# Reshaping a minibinder for a Peregrinibacteria transcriptional repressor

The starting design was a 77-residue minibinder: GIPLQEYEILIKLKSAEEAKRLAVNTFAQDNLPGVDNGDDLKGYEVKLKEDKKKKIYIITILKDGKPVARFIFRQEQ

Its target was a transcriptional repressor, or possibly one domain of it, from unclassified Candidatus Peregrinibacteria: MSYYNYAERVLSQNGYKLTIPRMIVLGLLESSDVSQNAYDMARKITSSGKTVDTVSIYRTLALLKELGLIHEMSEGKFIACQKFDCKDSSHCHHQFVCKSCRKIEEIHVDDRFFVKKIAKIFPKLLIDSHSFKFEGFCEKCK

This is the structural model for those sequences.
Amino acid sequence: MSYYNYAERVLSQNGYKLTIPRMIVLGLLESSDVSQNAYDMARKITSSGKTVDTVSIYRTLALLKELGLIHEMSEGKFIACQKFDCKDSSHCHHQFVCKSCRKIEEIHVDDRFFVKKIAKIFPKLLIDSHSFKFEGFCEKCK
Amino acid sequence: GIPLQEYEILIKLKSAEEAKRLAVNTFAQDNLPGVDNGDDLKGYEVKLKEDKKKKIYIITILKDGKPVARFIFRQEQ
Repeated sequence: MSYYNYAERVLSQNGYKLTIPRMIVLGLLESSDVSQNAYDMARKITSSGKTVDTVSIYRTLALLKELGLIHEMSEGKFIACQKFDCKDSSHCHHQFVCKSCRKIEEIHVDDRFFVKKIAKIFPKLLIDSHSFKFEGFCEKCK
Repeated sequence: GIPLQEYEILIKLKSAEEAKRLAVNTFAQDNLPGVDNGDDLKGYEVKLKEDKKKKIYIITILKDGKPVARFIFRQEQ
């Protein structure tokens, strides 16, 4: 199943209809295999002559992130995701970087149990945010 | 009167029906607070015009016989 068709299904299952901004953003995400920031995405869309304003693009990205269809990477960049059980993007998608070939891979692991454990060990802390970055060697470079 | 909102979209679409769905959904989202999934445009008329020679789909949304929005889908070149 293509990312576009998957995302359209997820939108429908959550009560959202396909609109022009949603269609355009999903199409751009499907055609790209690298992460993009919202500014570059908006510039690509508006420079192509499409009538979609920047506010609609940011609103669409926020919705897609909420639904787990994209993940925010470092420096405000987004990447498309079609993992069927990913409902909370803040706790499930982590970056792995191969130190040899420099390829970026996604580690899909729910970290909420770990975060809960840290909060129990340090109960006087209010933990507001966290992030994981993994470095090592991929299968080809190990 | 209410000024006509006109949108020109350069995009490749499979059918005039796809253009109609996109126009209706986008209009509802932008202009009809509280209209969610499954609701139609009650009180609005939707006209579809296809110009096969120019490869254009034109969706006009009317209220009380007056156009309030027009979506012009041109095929990408």

All structures and binding outcomes here came from computation, not measurement.

The binder gathered I9, L22, T26, F71 and F73 around target I20, while its I11 and L22 lay against target M23. From its first helix, N25 and T26 hydrogen-bonded to the backbone of target L18 and I20, respectively. Below, residues are the binder's unless marked as the target's, and the baseline is the best design so far.

1. The predicted verdict on L10P, Q29E and N37D was improved binding. Q29 had rested on target T19, whereas glutamate formed a salt bridge with target R22. In the loops, P10 settled against target T51, and position 37 gave up target G15 and K17. The charge pair plausibly helped, though no swap was tested alone. All three entered the baseline.

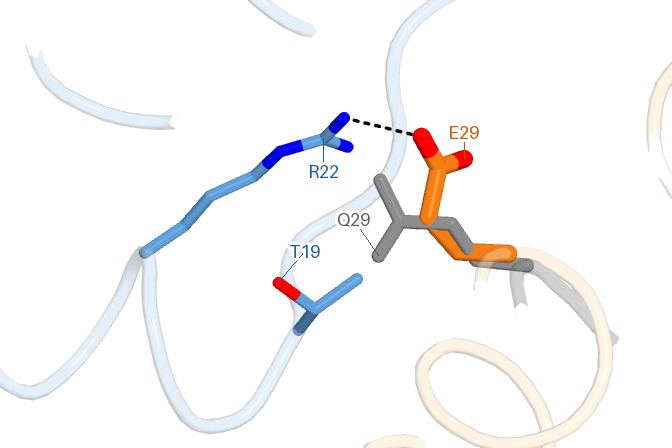
Q29E beside target T19 and R22, with the old side chain gray, the new one orange and target residues blue. The close-ups each come from a single predicted structure, whose polar contacts are dashed; the description keeps to bonds found in a majority of the models.

2. Carrying E8D, L22F, N25Q and D36R, the binder was predicted to bind far worse than the baseline. L22 had fitted against target L18, T19 and M23, near N25's hydrogen bond. Larger side chains may have spoiled both, but the mutant had no reliable pose to inspect.

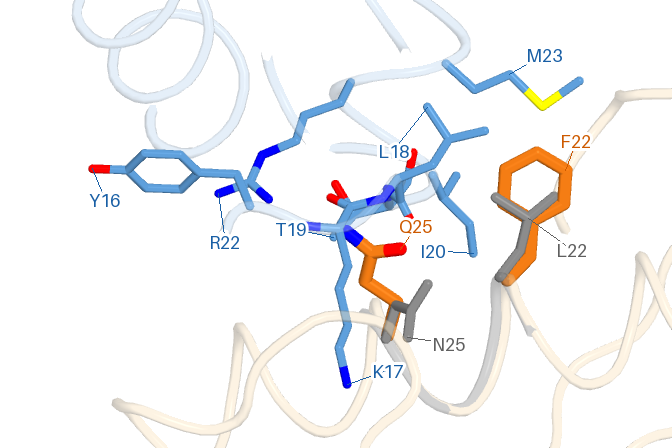
L22F and N25Q overlaid on the earlier pose, near target K17, L18, T19 and M23.

3. The Y7E, I11L and N25V mutant's predicted affinity fell sharply. I11 had touched target M23 and I24, and leucine would present a different shape there. Valine's side chain cannot make N25's hydrogen bond, a likely cost, although the mutant's placement was uncertain.

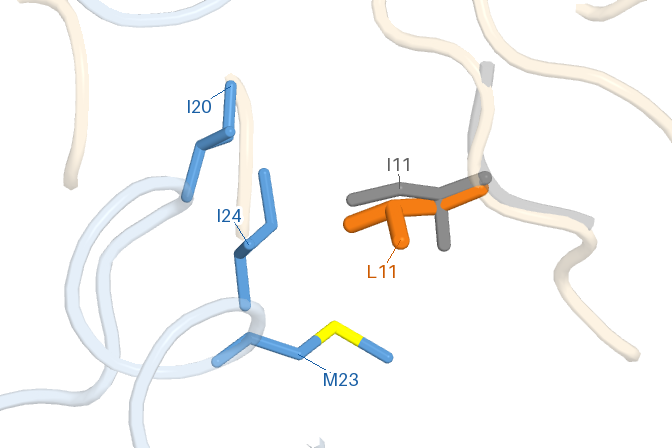
I11L overlaid on the earlier pose, with target I20, M23 and I24.

4. With E8R, I9L, L13F and E18K, the binder was expected to attach less firmly. L9 still met target I20 and T51, but positions 13 and 18 lost their faint contact with target M23, and P10 left target T51. Other contacts formed, so the cause was unclear.

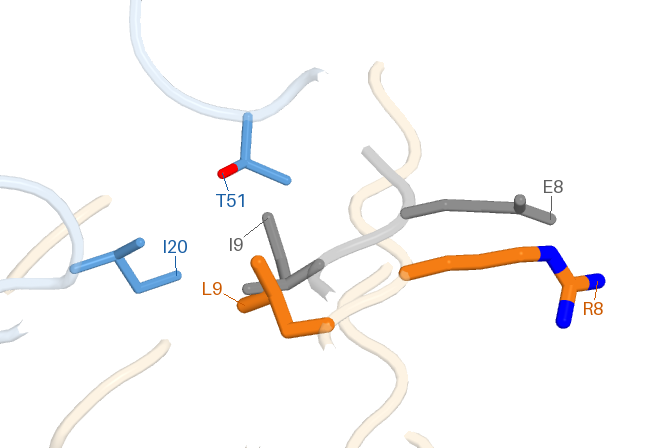
I9L and E8R beside target I20 and T51.

5. For Y7F and F73Y, the computed verdict was reduced binding. Y7 had only grazed target K50, while F7 reached target I20 and T51. Position 73 stayed on target I20, where an added hydroxyl may have suited the greasy surroundings poorly, but either swap could have been responsible.

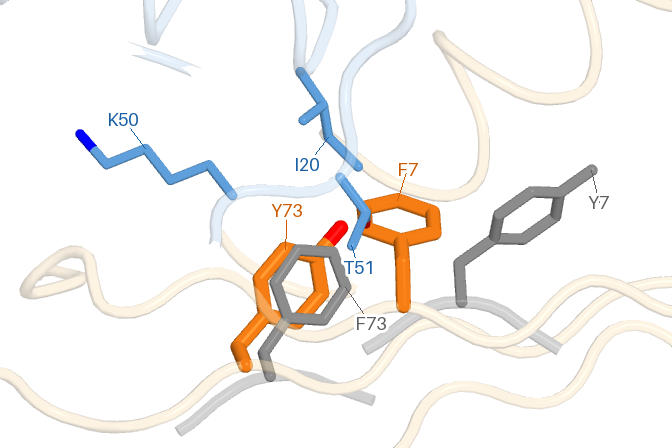
Y7F and F73Y with target I20, K50 and T51.

6. Carrying I11E and N25S, the binder was modelled as binding far worse than the baseline. No dependable pose emerged. Glutamate would bring a charge to the nonpolar target M23 and I24, and serine may be too short to reach the backbone of target L18.

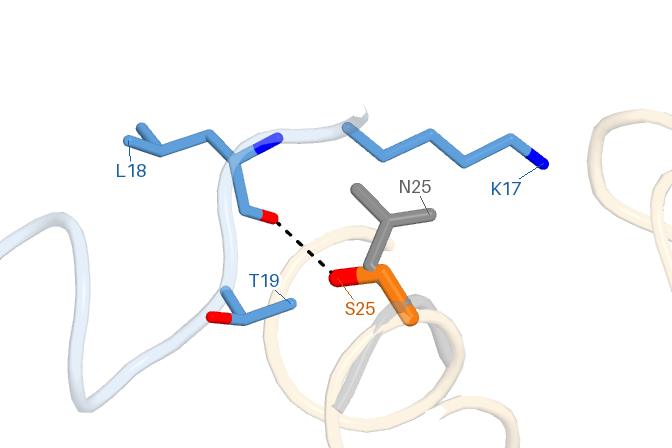
N25S beside target K17, L18 and T19.

7. The Y7A, T26I and D39R mutant's computed affinity dropped steeply. Its position on the target was unresolved, but chemistry suggests two costs. Isoleucine lacks the hydroxyl that T26 offered the backbone of target I20, and arginine would turn D39's salt bridge with target K17 into a repulsion.

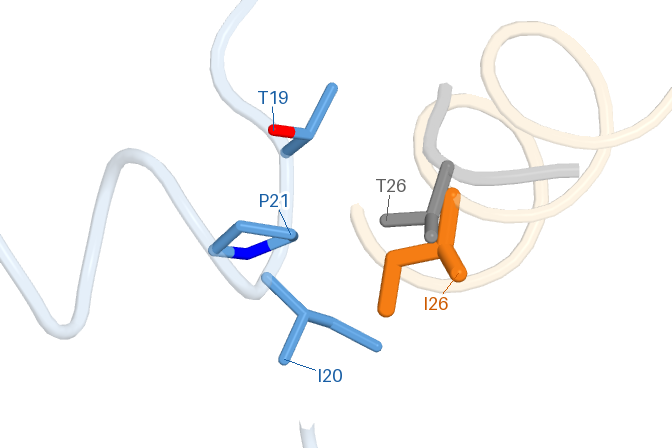
T26I overlaid on the earlier pose, with target T19, I20 and P21.

8. With Y7Q, E8N, I9A and T26Y, the binder was expected to attach much less firmly. It could not be placed with confidence. Alanine would strip away much of I9's contact with target I20 and T51, while tyrosine probably overfilled T26's spot against the target backbone.

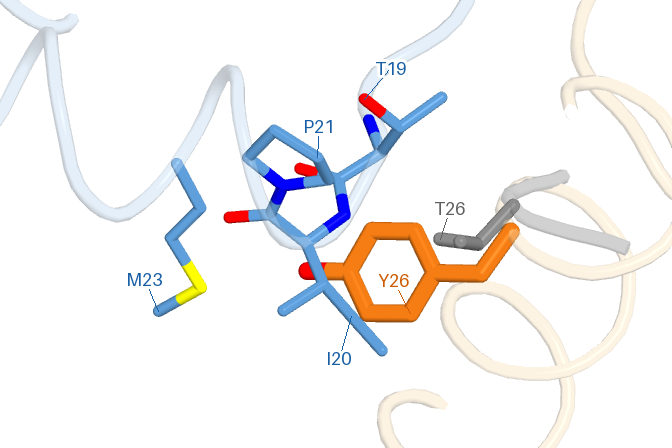
T26Y overlaid on the earlier pose, with target T19, I20, P21 and M23.

9. The predicted verdict on E8S and T26Q was weaker binding. Glutamine kept the hydrogen bond to target I20, but the binder shifted, taking I9 off target I20 and I11 off target I24. The longer side chain may have preserved its bond at the expense of the surrounding fit.

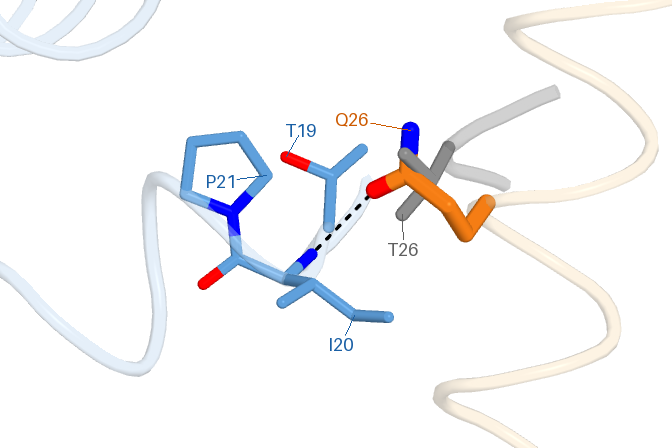
T26Q beside target T19, I20 and P21.

10. Carrying E29F and V68I, the binder was predicted to bind far worse than the baseline. V68 had made no lasting target contact, so suspicion falls on phenylalanine, which cannot replace E29's salt bridge with target R22. There was no trustworthy pose to confirm this.

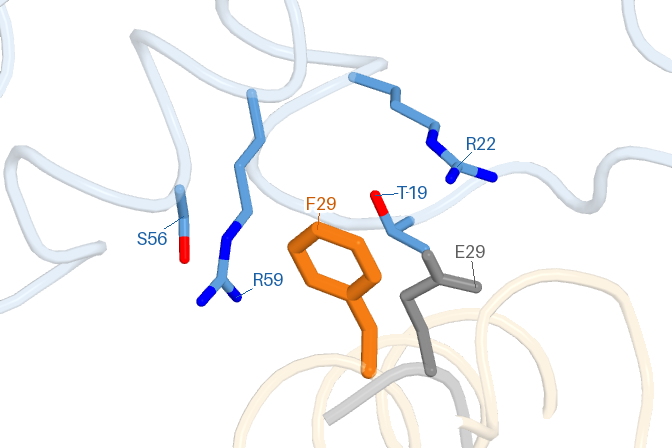
E29F with target T19, R22, S56 and R59.

11. The D30E and F71Y mutant's predicted affinity increased. Glutamate kept D30's salt bridge with target R59 and added a hydrogen bond to target S56, despite coming near the negative target D53. Its extra reach may have helped, though Y71, still on target I20, could also have contributed. Both swaps were kept.

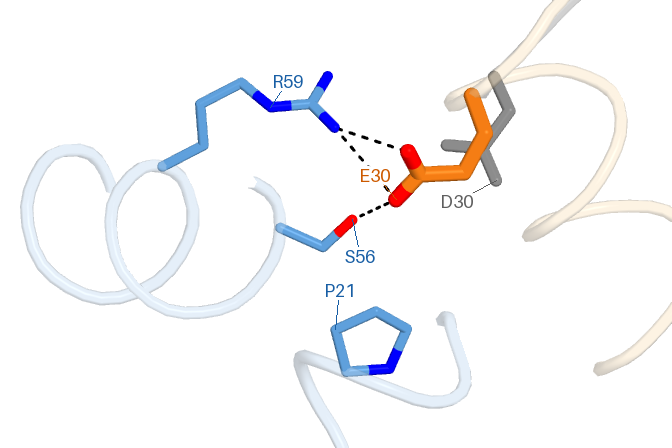
D30E beside target P21, S56 and R59.

12. With T26Y and E29N, the binder was expected to hold on far less firmly. No convincing arrangement was found. Tyrosine again replaced a small hydrogen-bonding residue with a bulky ring, and neutral asparagine removed the charge partner of target R22. Either could explain the loss.

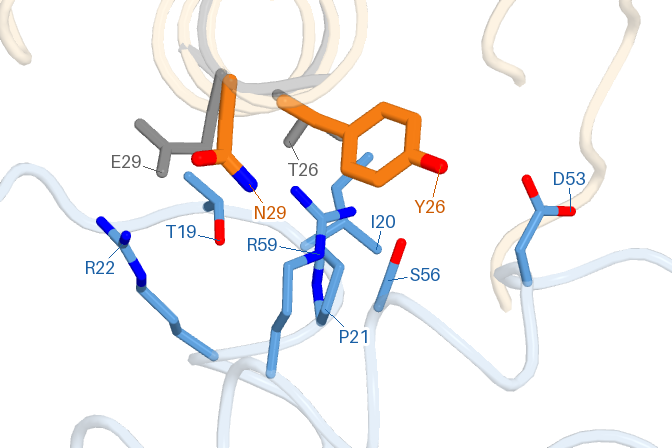
T26Y and E29N overlaid on the earlier pose, near target T19, I20 and R22.

13. For I11F, L22N, N25L and F73L, the modelled verdict was greatly reduced binding. L25 lost the hydrogen bond to target L18, and N22 took it up but no longer packed against target L18 and T19. F11 extended to target G27. The binder also moved, separating E30 from target S56 and R59, so the damage apparently spread beyond the swapped positions.

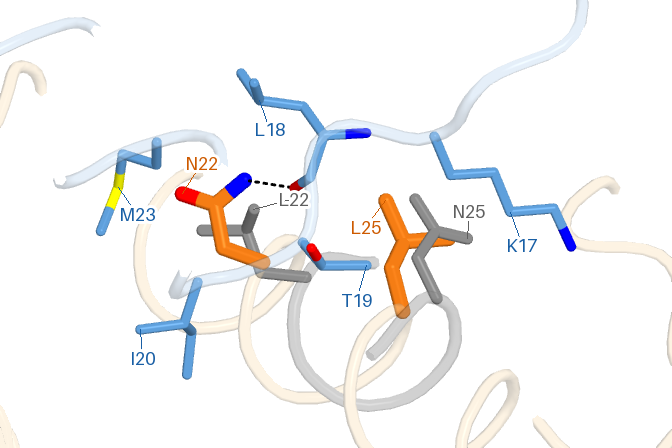
L22N and N25L with target K17, L18, T19, I20 and M23.

14. Carrying L4F, E8Q, I9V and D40N, the binder was predicted to bind better than the baseline. Q8 retained a backbone-to-backbone hydrogen bond with target K50, V9 stayed on target I20, and positions 4 and 40 still lacked steady contacts. The gains appeared nearby, where Q5 hydrogen-bonded to target K50 and Y7 met target T51 and V52. Perhaps the first strand sat better against this target loop. All four swaps carried forward.

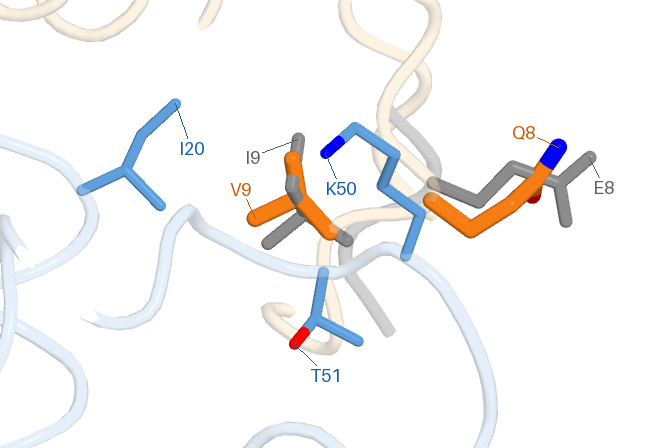
I9V and E8Q beside target I20, K50 and T51.

15. The Q8E, P10L, I56T and E76Q mutant's computed affinity decreased. P10 had nestled against target I24 and T51, but leucine only brushed target K50. Position 8's backbone bond moved from target K50 to T51, and Y7 lost a hydrogen bond to target D53. Positions 56 and 76 had no steady contacts, which points toward a slipped first strand.

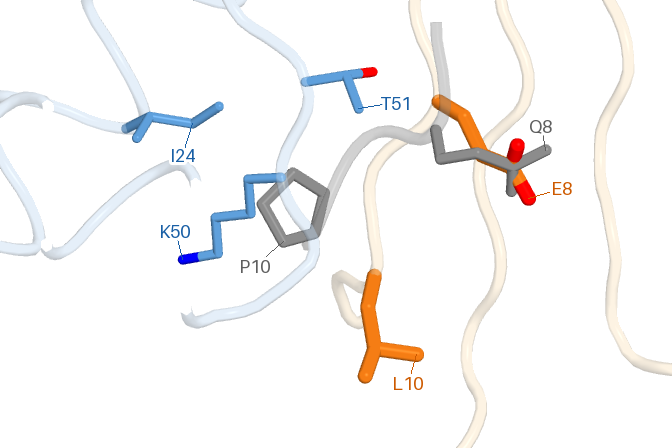
Q8E and P10L with target I24, K50 and T51.

16. With V9M, P10N and D37E, the binder was expected to attach much less firmly. M9 still touched target I20 and E37 skimmed target K17, but N10 lost proline's packing, and Y7 came away from target K50 and V52. Proline's rigid ring may have been holding the neighbouring strand in place.

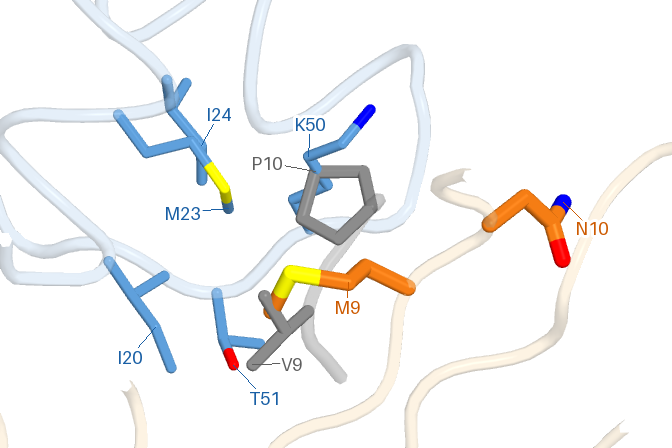
V9M and P10N with target I20, M23, I24, K50 and T51.

17. The predicted verdict on D37Q and A69R was improved binding. Neither position engaged the target consistently before or after, so the contacts did not explain the result. Both swaps joined the baseline.

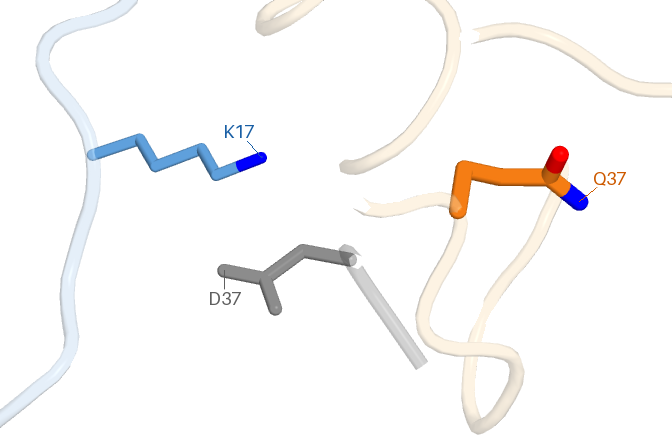
D37Q shown with target K17.

18. Carrying Y7K and F73L, the binder was modelled as binding far worse than the baseline. Y7 had spanned target K50 through D53 and hydrogen-bonded to the latter, while lysine reached only target T51. L73 scarcely met target I20, and Q8 and P10 lost their holds too. Both aromatic rings may have supplied breadth that their replacements lacked.

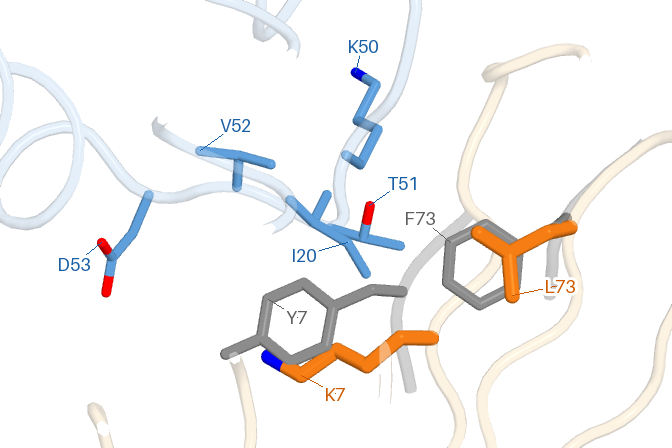
Y7K and F73L with target I20, K50, T51, V52 and D53.

The best design was mutant 17, which had a confidently modelled interface and was predicted to bind far better than the start. It carried L4F, E8Q, I9V, L10P, Q29E, D30E, N37Q, D40N, A69R and F71Y.

Final sequence: GIPFQEYQVPIKLKSAEEAKRLAVNTFAEENLPGVDQGDNLKGYEVKLKEDKKKKIYIITILKDGKPVRRYIFRQEQ

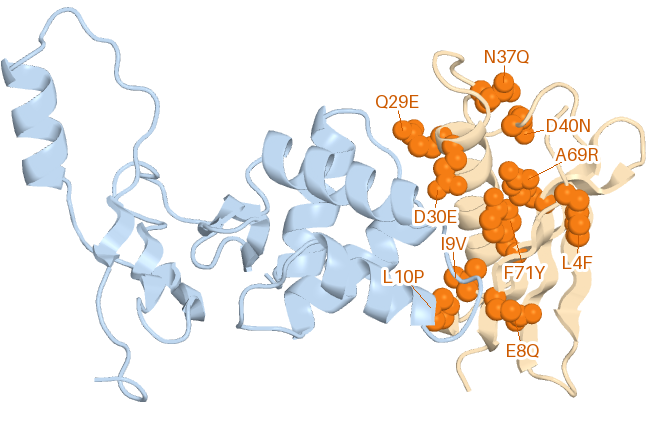
The final complex, with the target pale blue, the binder pale orange and side chains that differ from the start as orange spheres.

Against this target, the predictions favored a nonpolar cradle around target I20, M23 and I24, built from aliphatic V9, I11 and L22 and aromatic Y71 and F73. Beside it, they favored compact polar side chains, N25 and T26, bonding to the target backbone. Glutamates suited positions 29 and 30, facing target R22 and S56. Along the target's K50 to D53 loop, the preferred arrangement combined Y7's ring and hydrogen bond, Q8's backbone bond and a rigid P10.

The predictions argued against bulk at 26, a charge at 11, loss of the acid at 29, and replacement of Y7, P10, L22, N25 or F73. Because every mutant combined several swaps, each of these preferences remains an inference.